User: What is the target, and where does the antibody sit on it?

Reply: It is the protein component of ribonuclease P, the tRNA-processing enzyme, from Rhodobacterales. The modelled site spans exposed strands, neighbouring helices and loops rich in lysine and arginine. All structures and outcomes here come from computer predictions, not measurements.

User: Here is the target: MFFTKESQPAADPQKNILARLSSRNQFIAVSKGHRAFCKGLIVQALPQHPINGKKIRVGFTCSKKVGNAVTRNRAKRRLREVARTILPISGFSGWDYVLIGRVQTTVGVSFAELKADLRQALLTIHTSTKI

And the starting Fv, our initial baseline: VH: EVKLVESGGGLVQPGGSLTLSCATSGFTISLFNMYWVRQTPEKRLEWVAYILSSGGDTYYSDAVKGRFTISRDNAKNTLFLQMSRLKSEDTAVYYCARQLLLGGSYWGQGTSVTVSS VL: DVVMTQTPLSLPVSLGDQASISCRSSQSVEDINGNTWLHWYLQKPGQSPKLLIYKVSNRASGVPDRFSGSGSGTDFTLKISRVEAEDLGVYFCSQEDEDLRITFGGGTKLEIK

Modelled complex:
């Protein structure tokens, strides 16, 4: 009785929905899927194998063309924040995404613009795959 | 069904101007990156320009930069190529193309432009 | 820019023969994730180019399995296992770079001898 109403920590939908891609093989697999190219980022997307469940998984990459390590880390930080904001709402359960930083634009565009780009990319990808 | 229909080609003298149109149907043009590609009389294919779905940013090949302008009207589902200061080297069939997400492009039927004195 | 070189320029065949077309790039066209944006198009007489193979080896929708693509690095091949009359036309390879710019091979005309 004493602990009955406090057992809701797993009800955080963002923690339960969004997971990270971490292995090279996961990134390679997603790279073979759909690619949407936007001003501030590139989005790759692939449906997961049915065994992997219903989470959204997301990875982040920047080529060395984006800049030095400081610049690449800044780009990835902006991509992580935009993913955290947009994917729980607009991403599809059971899909893998990779967000790829672009030279100058990923760090240069406004955060609002970067969010709009991710929404645009998701709309393009998921509208195209329904047919 | 997806359709891309180019129009506005013709015979033009060097230094002249011409605007090509590409009427699209079966998809929402604002969701896709769009291209112009041309095929020369020697049958070589050359990328000309593209416009991004996001932000509307435009990019040009070196051969046409500063002379051609790609644009689109999303409400009319129409892509445009405004060509100015035309040269004989611009003689080609011009294709409108939509980028495909898995790779490659889907092309219209083309419109012929001849630049000749 | 990446230069794409196709050979042969003309490939006469008999119906039912195997055909093989080569495409060579001036530098690797592999992206950071090992994916290669190398495509093949067929332009039939009087038509625009149509996508045949995307990313080296993937057949576009409706493309028969007698068409296959292979290759890596700078060397790529399109094969037709048994040529049919509907396969005649000009074949182009192309590459997309990471900034969406496209370059094309010079074309290979497949024709009946």
């Amino acid at each position: 009785m004493f602990f009955t109403k406090e057992s809701q920590p797993a009800a955080d939908p963002q923690k339960n929905i969004l997971a990270r891609l971490s292995s090279r093989n996961q990134f390679i697999a997603v790279s073979k899927g759909h690619r949407a190219f936007c001003k501030g980022l590139i989005v790759q997307a692939l449906p997961q194998h049915p065994i992997n469940g219903k989470k959204i998984r997301v990875g982040f990459t920047c080529s060395k063309k984006v800049g030095n390590a400081v610049t690449r880390n800044r780009a990835k930080r902006r991509l992580r924040e935009v993913a955290r904001t947009i994917l729980p709402i607009s991403g599809f359960s059971g899909w893998d995404y990779v967000l790829i930083g672009r030279v100058q634009t990923t760090v240069g565009v406004s955060f609002a613009e970067l969010k709009a780009d991710l929404r645009q990319a998701l709309l393009t990808i998921h509208t195209s795959t329904k047919i | 069904e997806v359709k891309l229909v180019e129009s506005g080609g013709g015979l033009v003298q060097p230094g002249g101007s011409l605007t090509l149109s590409c009427a699209t149907s079966g998809f929402t043009i604002s969701l896709f990156n769009m291209y112009w590609v041309r095929q020369t009389p020697e049958k070589r294919l050359e990328w000309v320009a593209y416009i991004l779905s996001s932000g509307g940013d435009t990019y040009y090949s070196d051969a046409v930069k500063g002379r051609f302008t790609i644009s689109r009207d999303n409400a009319k589902n129409t892509l445009f190529l405004q060509m100015s200061r035309l040269k004989s080297e611009d003689t080609a069939v011009y294709y409108c193309a939509r980028q495909l997400l898995l790779g490659g492009s889907y092309w219209g039927q083309g419109t012929s432009v001849t630049v000749s004195s | 820019d990446v230069v794409m070189t196709q050979t042969p320029l003309s490939l006469p065949v008999s119906l039912g023969d195997q055909a093989s077309i080569s495409c060579r790039s001036s530098q690797s066209v592999e992206d950071i994730n090992g994916n290669t944006w190398l495509h093949w198009y067929l332009q039939k007489p009087g038509q625009s180019p149509k996508l045949l193979i995307y990313k080296v080896s993937n057949r576009a929708s409706g493309v028969p399995d007698r068409f296959s693509g292979s290759g890596s690095g700078t060397d790529f091949t399109l094969k037709i296992s048994r040529v049919e009359a509907e396969d005649l036309g000009v074949y182009f390879c192309s590459q997309e770079d990471e900034d969406l710019r496209i370059t094309f091979g010079g074309g290979t005309k497949l024709e009946i001898k």

Numbering is sequential along each chain, and binder residues carry VH or VL. Is the VL W37Y variant going to bind worse?

Reply: No, it is predicted to bind far better. Both rings at this framework position rest against target R35, so the contacts don't explain the gain, though the smaller tyrosine may fit more easily. This variant becomes the baseline.

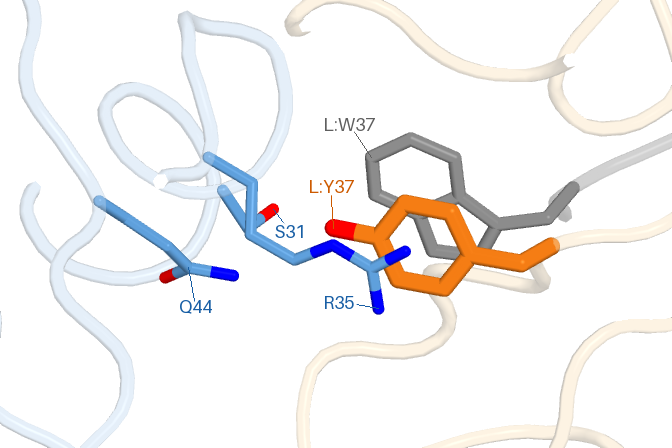
VL W37Y beside target S31, R35 and Q44, with the old side chain gray, the new one orange and target residues blue. Throughout, dashed lines are the polar contacts of just the one model drawn; some don't hold up in repeat predictions, and the text doesn't count them.

User: My colleague thinks VH N33A binds more poorly than the baseline. Is that true?

Reply: Yes, predicted binding is far weaker. The CDR-H1 asparagine hydrogen-bonds to the backbone of target F37. Alanine's side chain cannot, and the complex can no longer be modelled reliably.

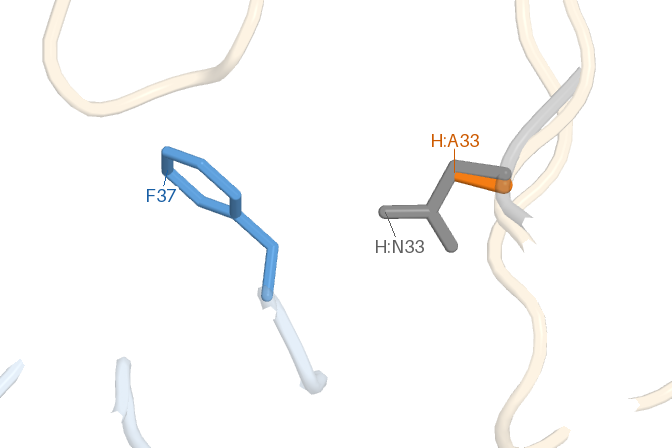
VH N33A near target F37.

User: If we introduce VL L100F, should we expect improvement?

Reply: No, expect a steep decline. This CDR-L3 leucine lies against target F37, while phenylalanine yields no dependable binding arrangement. It is also hydrophobic, but its larger, rigid ring may not fit.

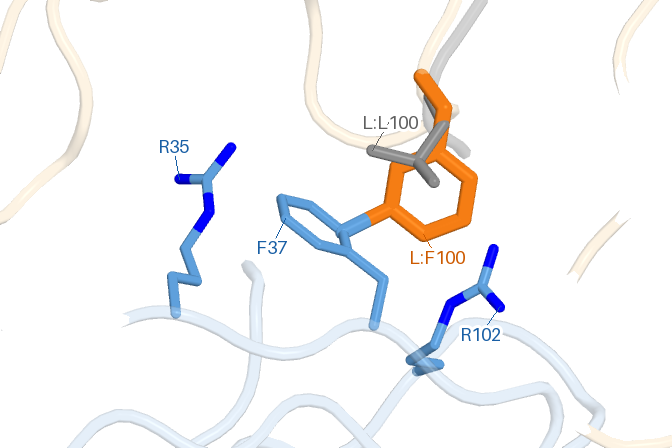
VL L100F near target R35, F37 and R102.

User: With VL K55E, does the binder become less sticky?

Reply: Yes, much less, by prediction. The CDR-L2 lysine donates hydrogen bonds to the backbone of target S31 and K32. With glutamate, the antibody's placement becomes uncertain. Acid may seem suited to a basic target, but these backbone oxygens probably need a donor.

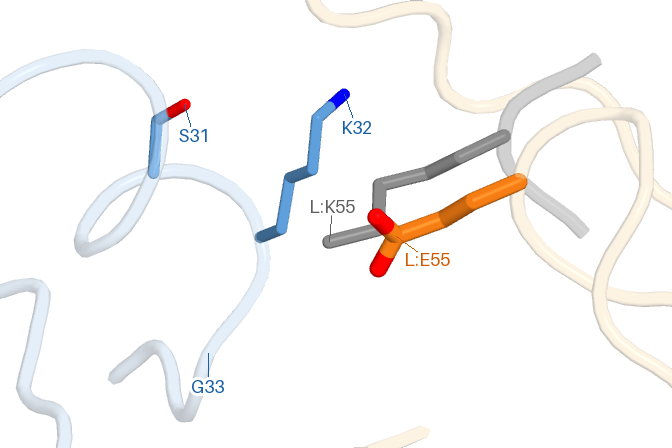
VL K55E near target S31, K32 and G33.

User: Does VL N35K damage the interface?

Reply: No, predicted binding holds about level. The CDR-L1 asparagine touches target S31 and hydrogen-bonds to its backbone. Lysine loses that bond but lies along target S31 and K32, while VL Y37 gains a hydrogen bond to target Q44. These changes may cancel out, and the baseline keeps asparagine.

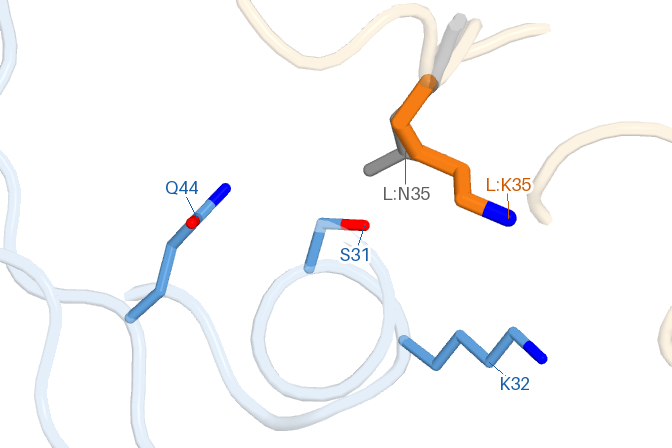
VL N35K near target S31, K32 and Q44.

User: Is the VL Y37M variant going to bind worse?

Reply: Yes, far worse in the prediction. Tyrosine sits against target R35, whereas methionine leaves no convincing complex. Since tryptophan also makes that contact, the arginine seems to favor a flat aromatic face over a flexible chain.

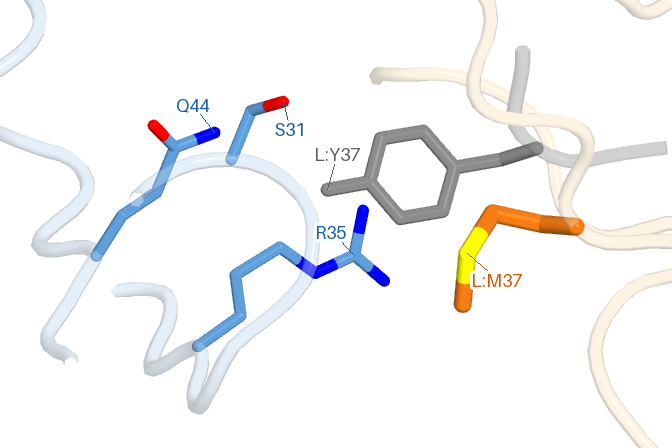
VL Y37M near target S31, R35 and Q44.

User: Is my colleague right that VH N33H binds more poorly?

Reply: Yes, it is predicted to be much weaker, with no trustworthy docking. Histidine can form hydrogen bonds, but its ring may be too bulky to copy asparagine's bond to the target F37 backbone. Together with alanine, this suggests both size and polarity matter.

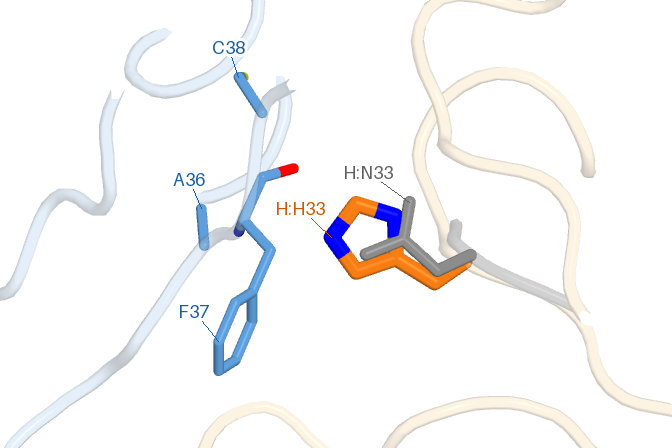
VH N33H near target A36, F37 and C38.

User: Should we expect VL D99Y to improve the binder?

Reply: No, expect a large decline. The CDR-L3 aspartate forms a salt bridge with target R102, while tyrosine only grazes target R102 and V103. VL Y37 gains a hydrogen bond to target R35, but VH N33 and VH L52 lose target F37, and VH L101 loses target H34. The disturbance apparently spreads across the interface.

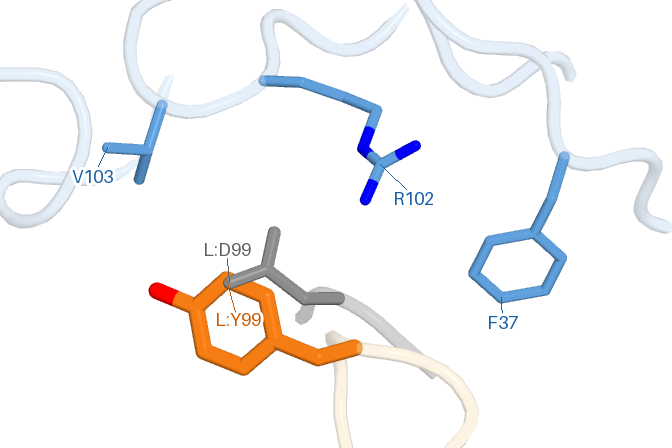
VL D99Y near target F37, R102 and V103.

User: Does VH S54H make the binder less sticky?

Reply: Yes, predicted binding drops sharply. The CDR-H2 serine only brushes target C38, K39, D117 and Q120. Histidine hydrogen-bonds to target D117 and presses against it and Q120. However, VH N33 and VH L52 lose target F37, and VL K55 loses its bond to target S31. The ring may wedge the antibody away from more valuable contacts.

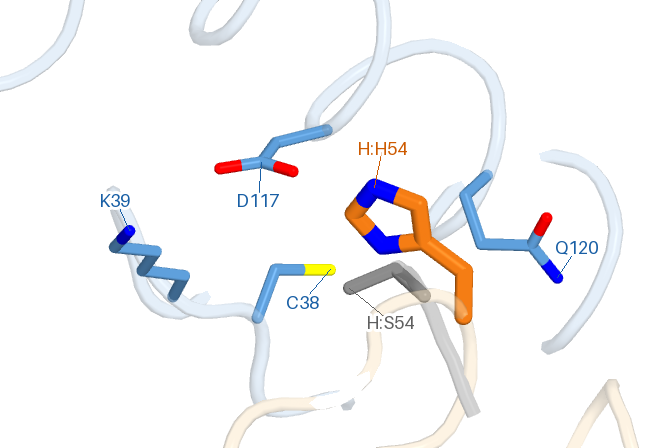
VH S54H near target C38, K39, D117 and Q120.

User: Would VL D99Q harm the interface?

Reply: Yes, predicted binding suffers, though less than with tyrosine. Neutral glutamine loses the salt bridge to target R102 and finds no lasting partner. Elsewhere, VH R98 hydrogen-bonds to target T129 and VH L100 touches target I131, while VH L31 loses target T127. Both replacements here suggest the negative charge matters.

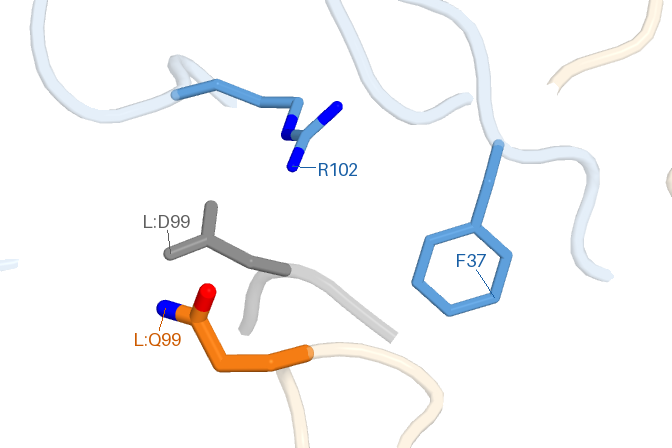
VL D99Q near target F37 and R102.

User: Is the VH L52P variant going to bind worse?

Reply: Yes, it is predicted to be far worse, and no reliable bound structure emerges. Leucine covers target F37 and K39. Proline has less reach and may also distort CDR-H2.

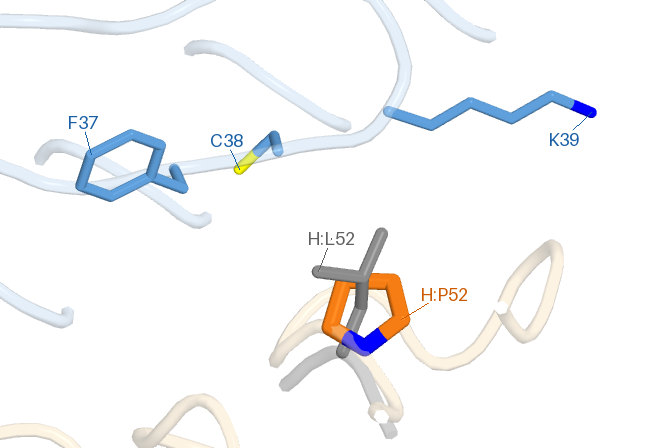
VH L52P near target F37, C38 and K39.

User: My colleague suspects VH L102M binds more poorly. Does it?

Reply: No, predicted binding is comparable. Both side chains rest on target G33 and H34, so this CDR-H3 position seems to accept either similarly sized hydrophobic residue. Leucine stays in the baseline.

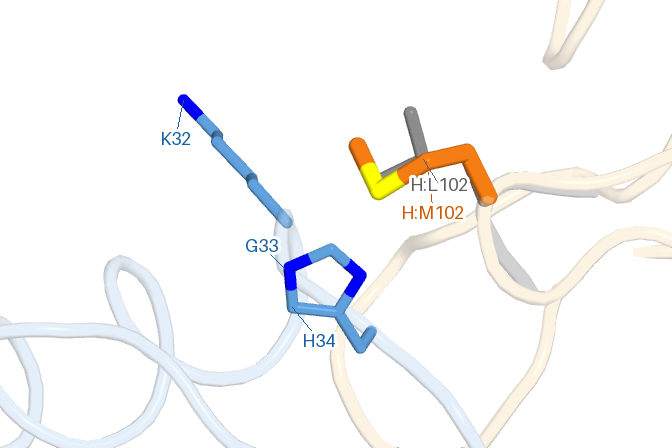
VH L102M near target K32, G33 and H34.

User: If we introduce VH D57E, should we expect improvement?

Reply: No, expect a decline. The CDR-H2 aspartate forms a salt bridge with target K39. Glutamate still touches that lysine but pairs with target R102 instead. VH Y59 gains a hydrogen bond to that arginine and VH L52 reaches target C38, while VL K55 loses its bond to target S31. The extra length seems to redirect the charge unfavorably.

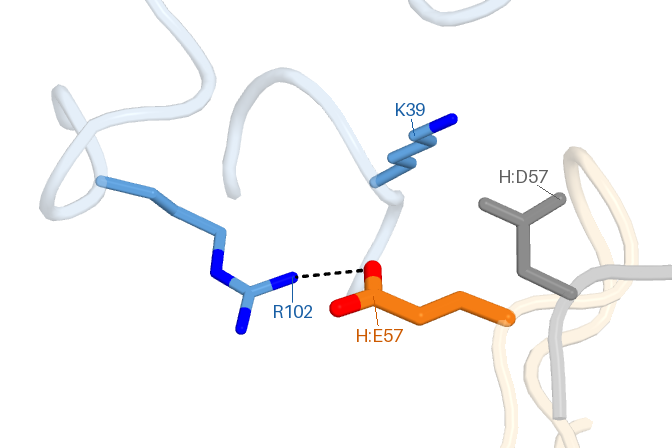
VH D57E near target K39 and R102.

User: With VH L100T, does the binder become less sticky?

Reply: No, it is predicted to become stickier. Neither residue touches the target consistently, so contacts offer no explanation, though threonine might influence the shape of CDR-H3. The mutation joins VL W37Y in the baseline.

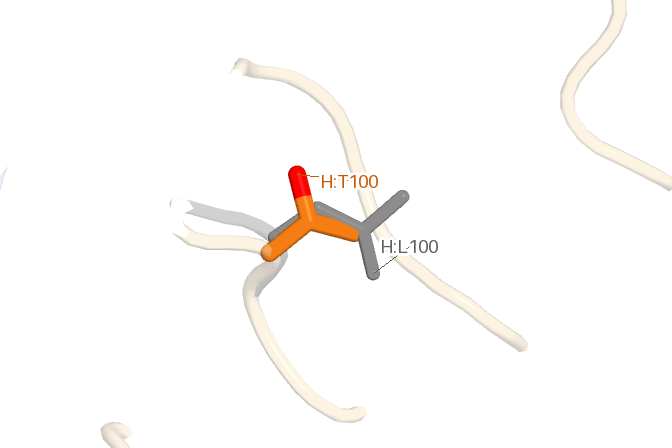
VH L100T, with no target residue close enough to be drawn.

User: Does VH L31N damage the interface?

Reply: Yes, predicted binding weakens. The CDR-H1 leucine lies across target L123, T124 and T127 on a helix. Asparagine keeps the contact and backbone bond with target T124 and hydrogen-bonds to target Q120, but gives up the other two residues. VH S30 loses its own bond to target Q120, while VH F32 gains target S128 and VL E98 bonds to target S63. These gains apparently don't replace the hydrophobic cover.

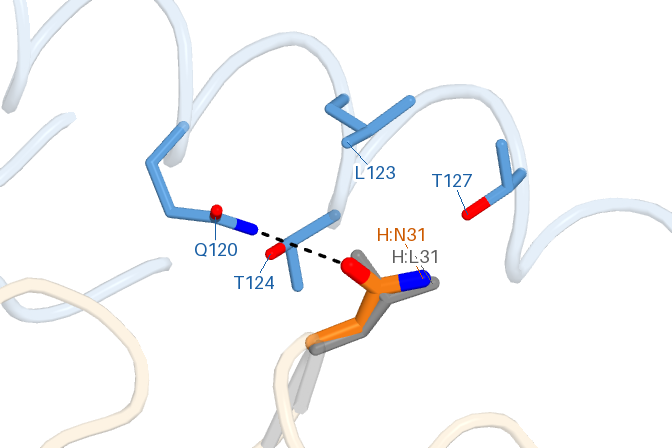
VH L31N near target Q120, L123, T124 and T127.

User: Is the VL L100G variant going to bind worse?

Reply: Yes, far worse by prediction. Glycine hardly reaches target F37, which leucine covers. VH S54 also loses target C38 and Q120, and VL E98 loses target K65. With phenylalanine also faring badly, the space seems to suit a medium-sized hydrophobic side chain.

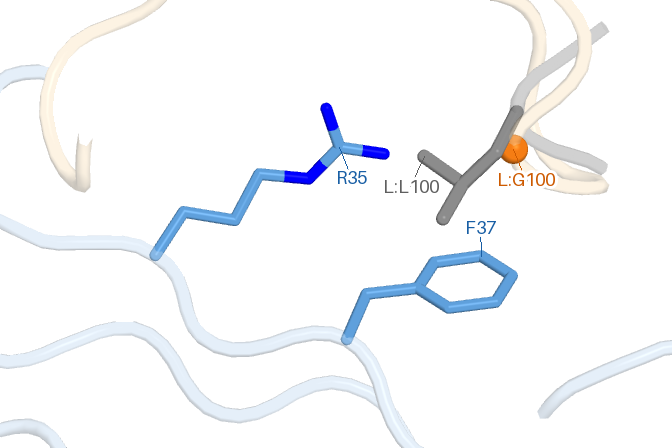
VL L100G near target R35 and F37.

User: Is it true, as my colleague thinks, that VL N33F binds more poorly?

Reply: No, it is predicted to bind more strongly. In the baseline, this CDR-L1 asparagine has no consistent partner. Phenylalanine nestles among target F27, S31, Q44, T61 and I100, probably burying a partly hydrophobic patch between helix and strands. The mutation is kept.

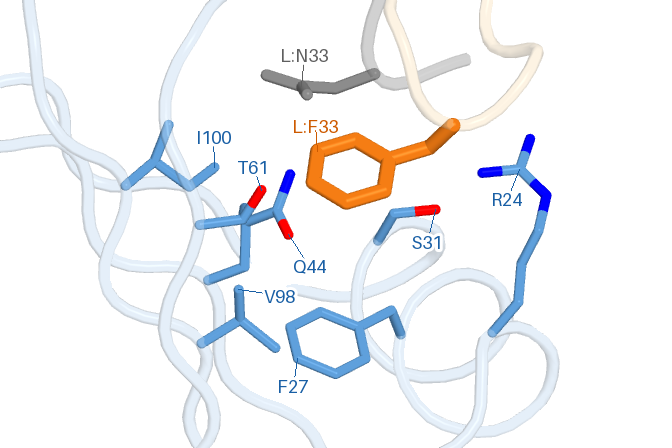
VL N33F near target F27, S31, Q44, T61 and I100.

User: Which design comes out best overall?

Reply: The one combining VL W37Y, VH L100T and VL N33F. It has a confidently modelled interface and is predicted to bind far better than the start.

Its sequence is: VH: EVKLVESGGGLVQPGGSLTLSCATSGFTISLFNMYWVRQTPEKRLEWVAYILSSGGDTYYSDAVKGRFTISRDNAKNTLFLQMSRLKSEDTAVYYCARQTLLGGSYWGQGTSVTVSS VL: DVVMTQTPLSLPVSLGDQASISCRSSQSVEDIFGNTYLHWYLQKPGQSPKLLIYKVSNRASGVPDRFSGSGSGTDFTLKISRVEAEDLGVYFCSQEDEDLRITFGGGTKLEIK

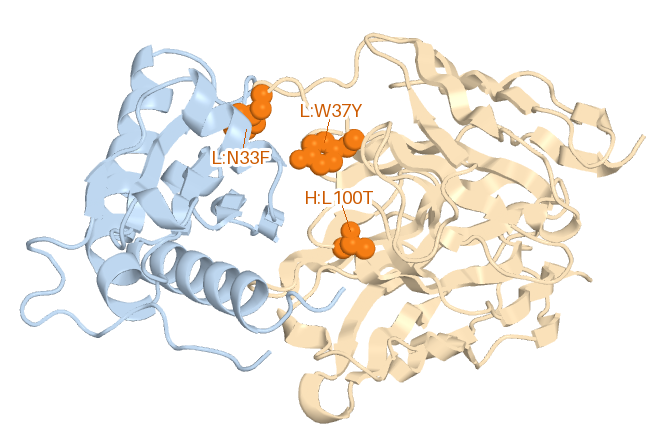
The whole final complex, with the target pale blue, the binder pale orange and side chains that differ from the start as orange spheres.

User: So what does this target want from a binder?

Reply: The predictions favor a close fit around target R35 and F37: tyrosine at VL 37, leucines at VL 100 and VH 52, and asparagine at VH 33 to bond with the target backbone. VH L101 adds a backbone pairing with target R35, though no variant tests it. Around this core, they favor phenylalanine at VL 33, leucine at VH 31, and leucine or methionine at VH 102 for hydrophobic contact. Threonine is preferred at VH 100, for unclear reasons.

For the target's positive charges, they favor aspartates at VH 57 and VL 99, facing target K39 and R102. VL 55 prefers lysine to glutamate, although its backbone bonds are not evident in the final model.

The predictions argue against added bulk at VH 33, VH 54 and VL 100, lost reach at VH 33, VH 52 and VL 100, and removing the ring at VL 37. They also disfavor neutralizing VL 99, lengthening VH 57 or making VH 31 polar. A new contact seems to pay only when it leaves the core around target F37 undisturbed.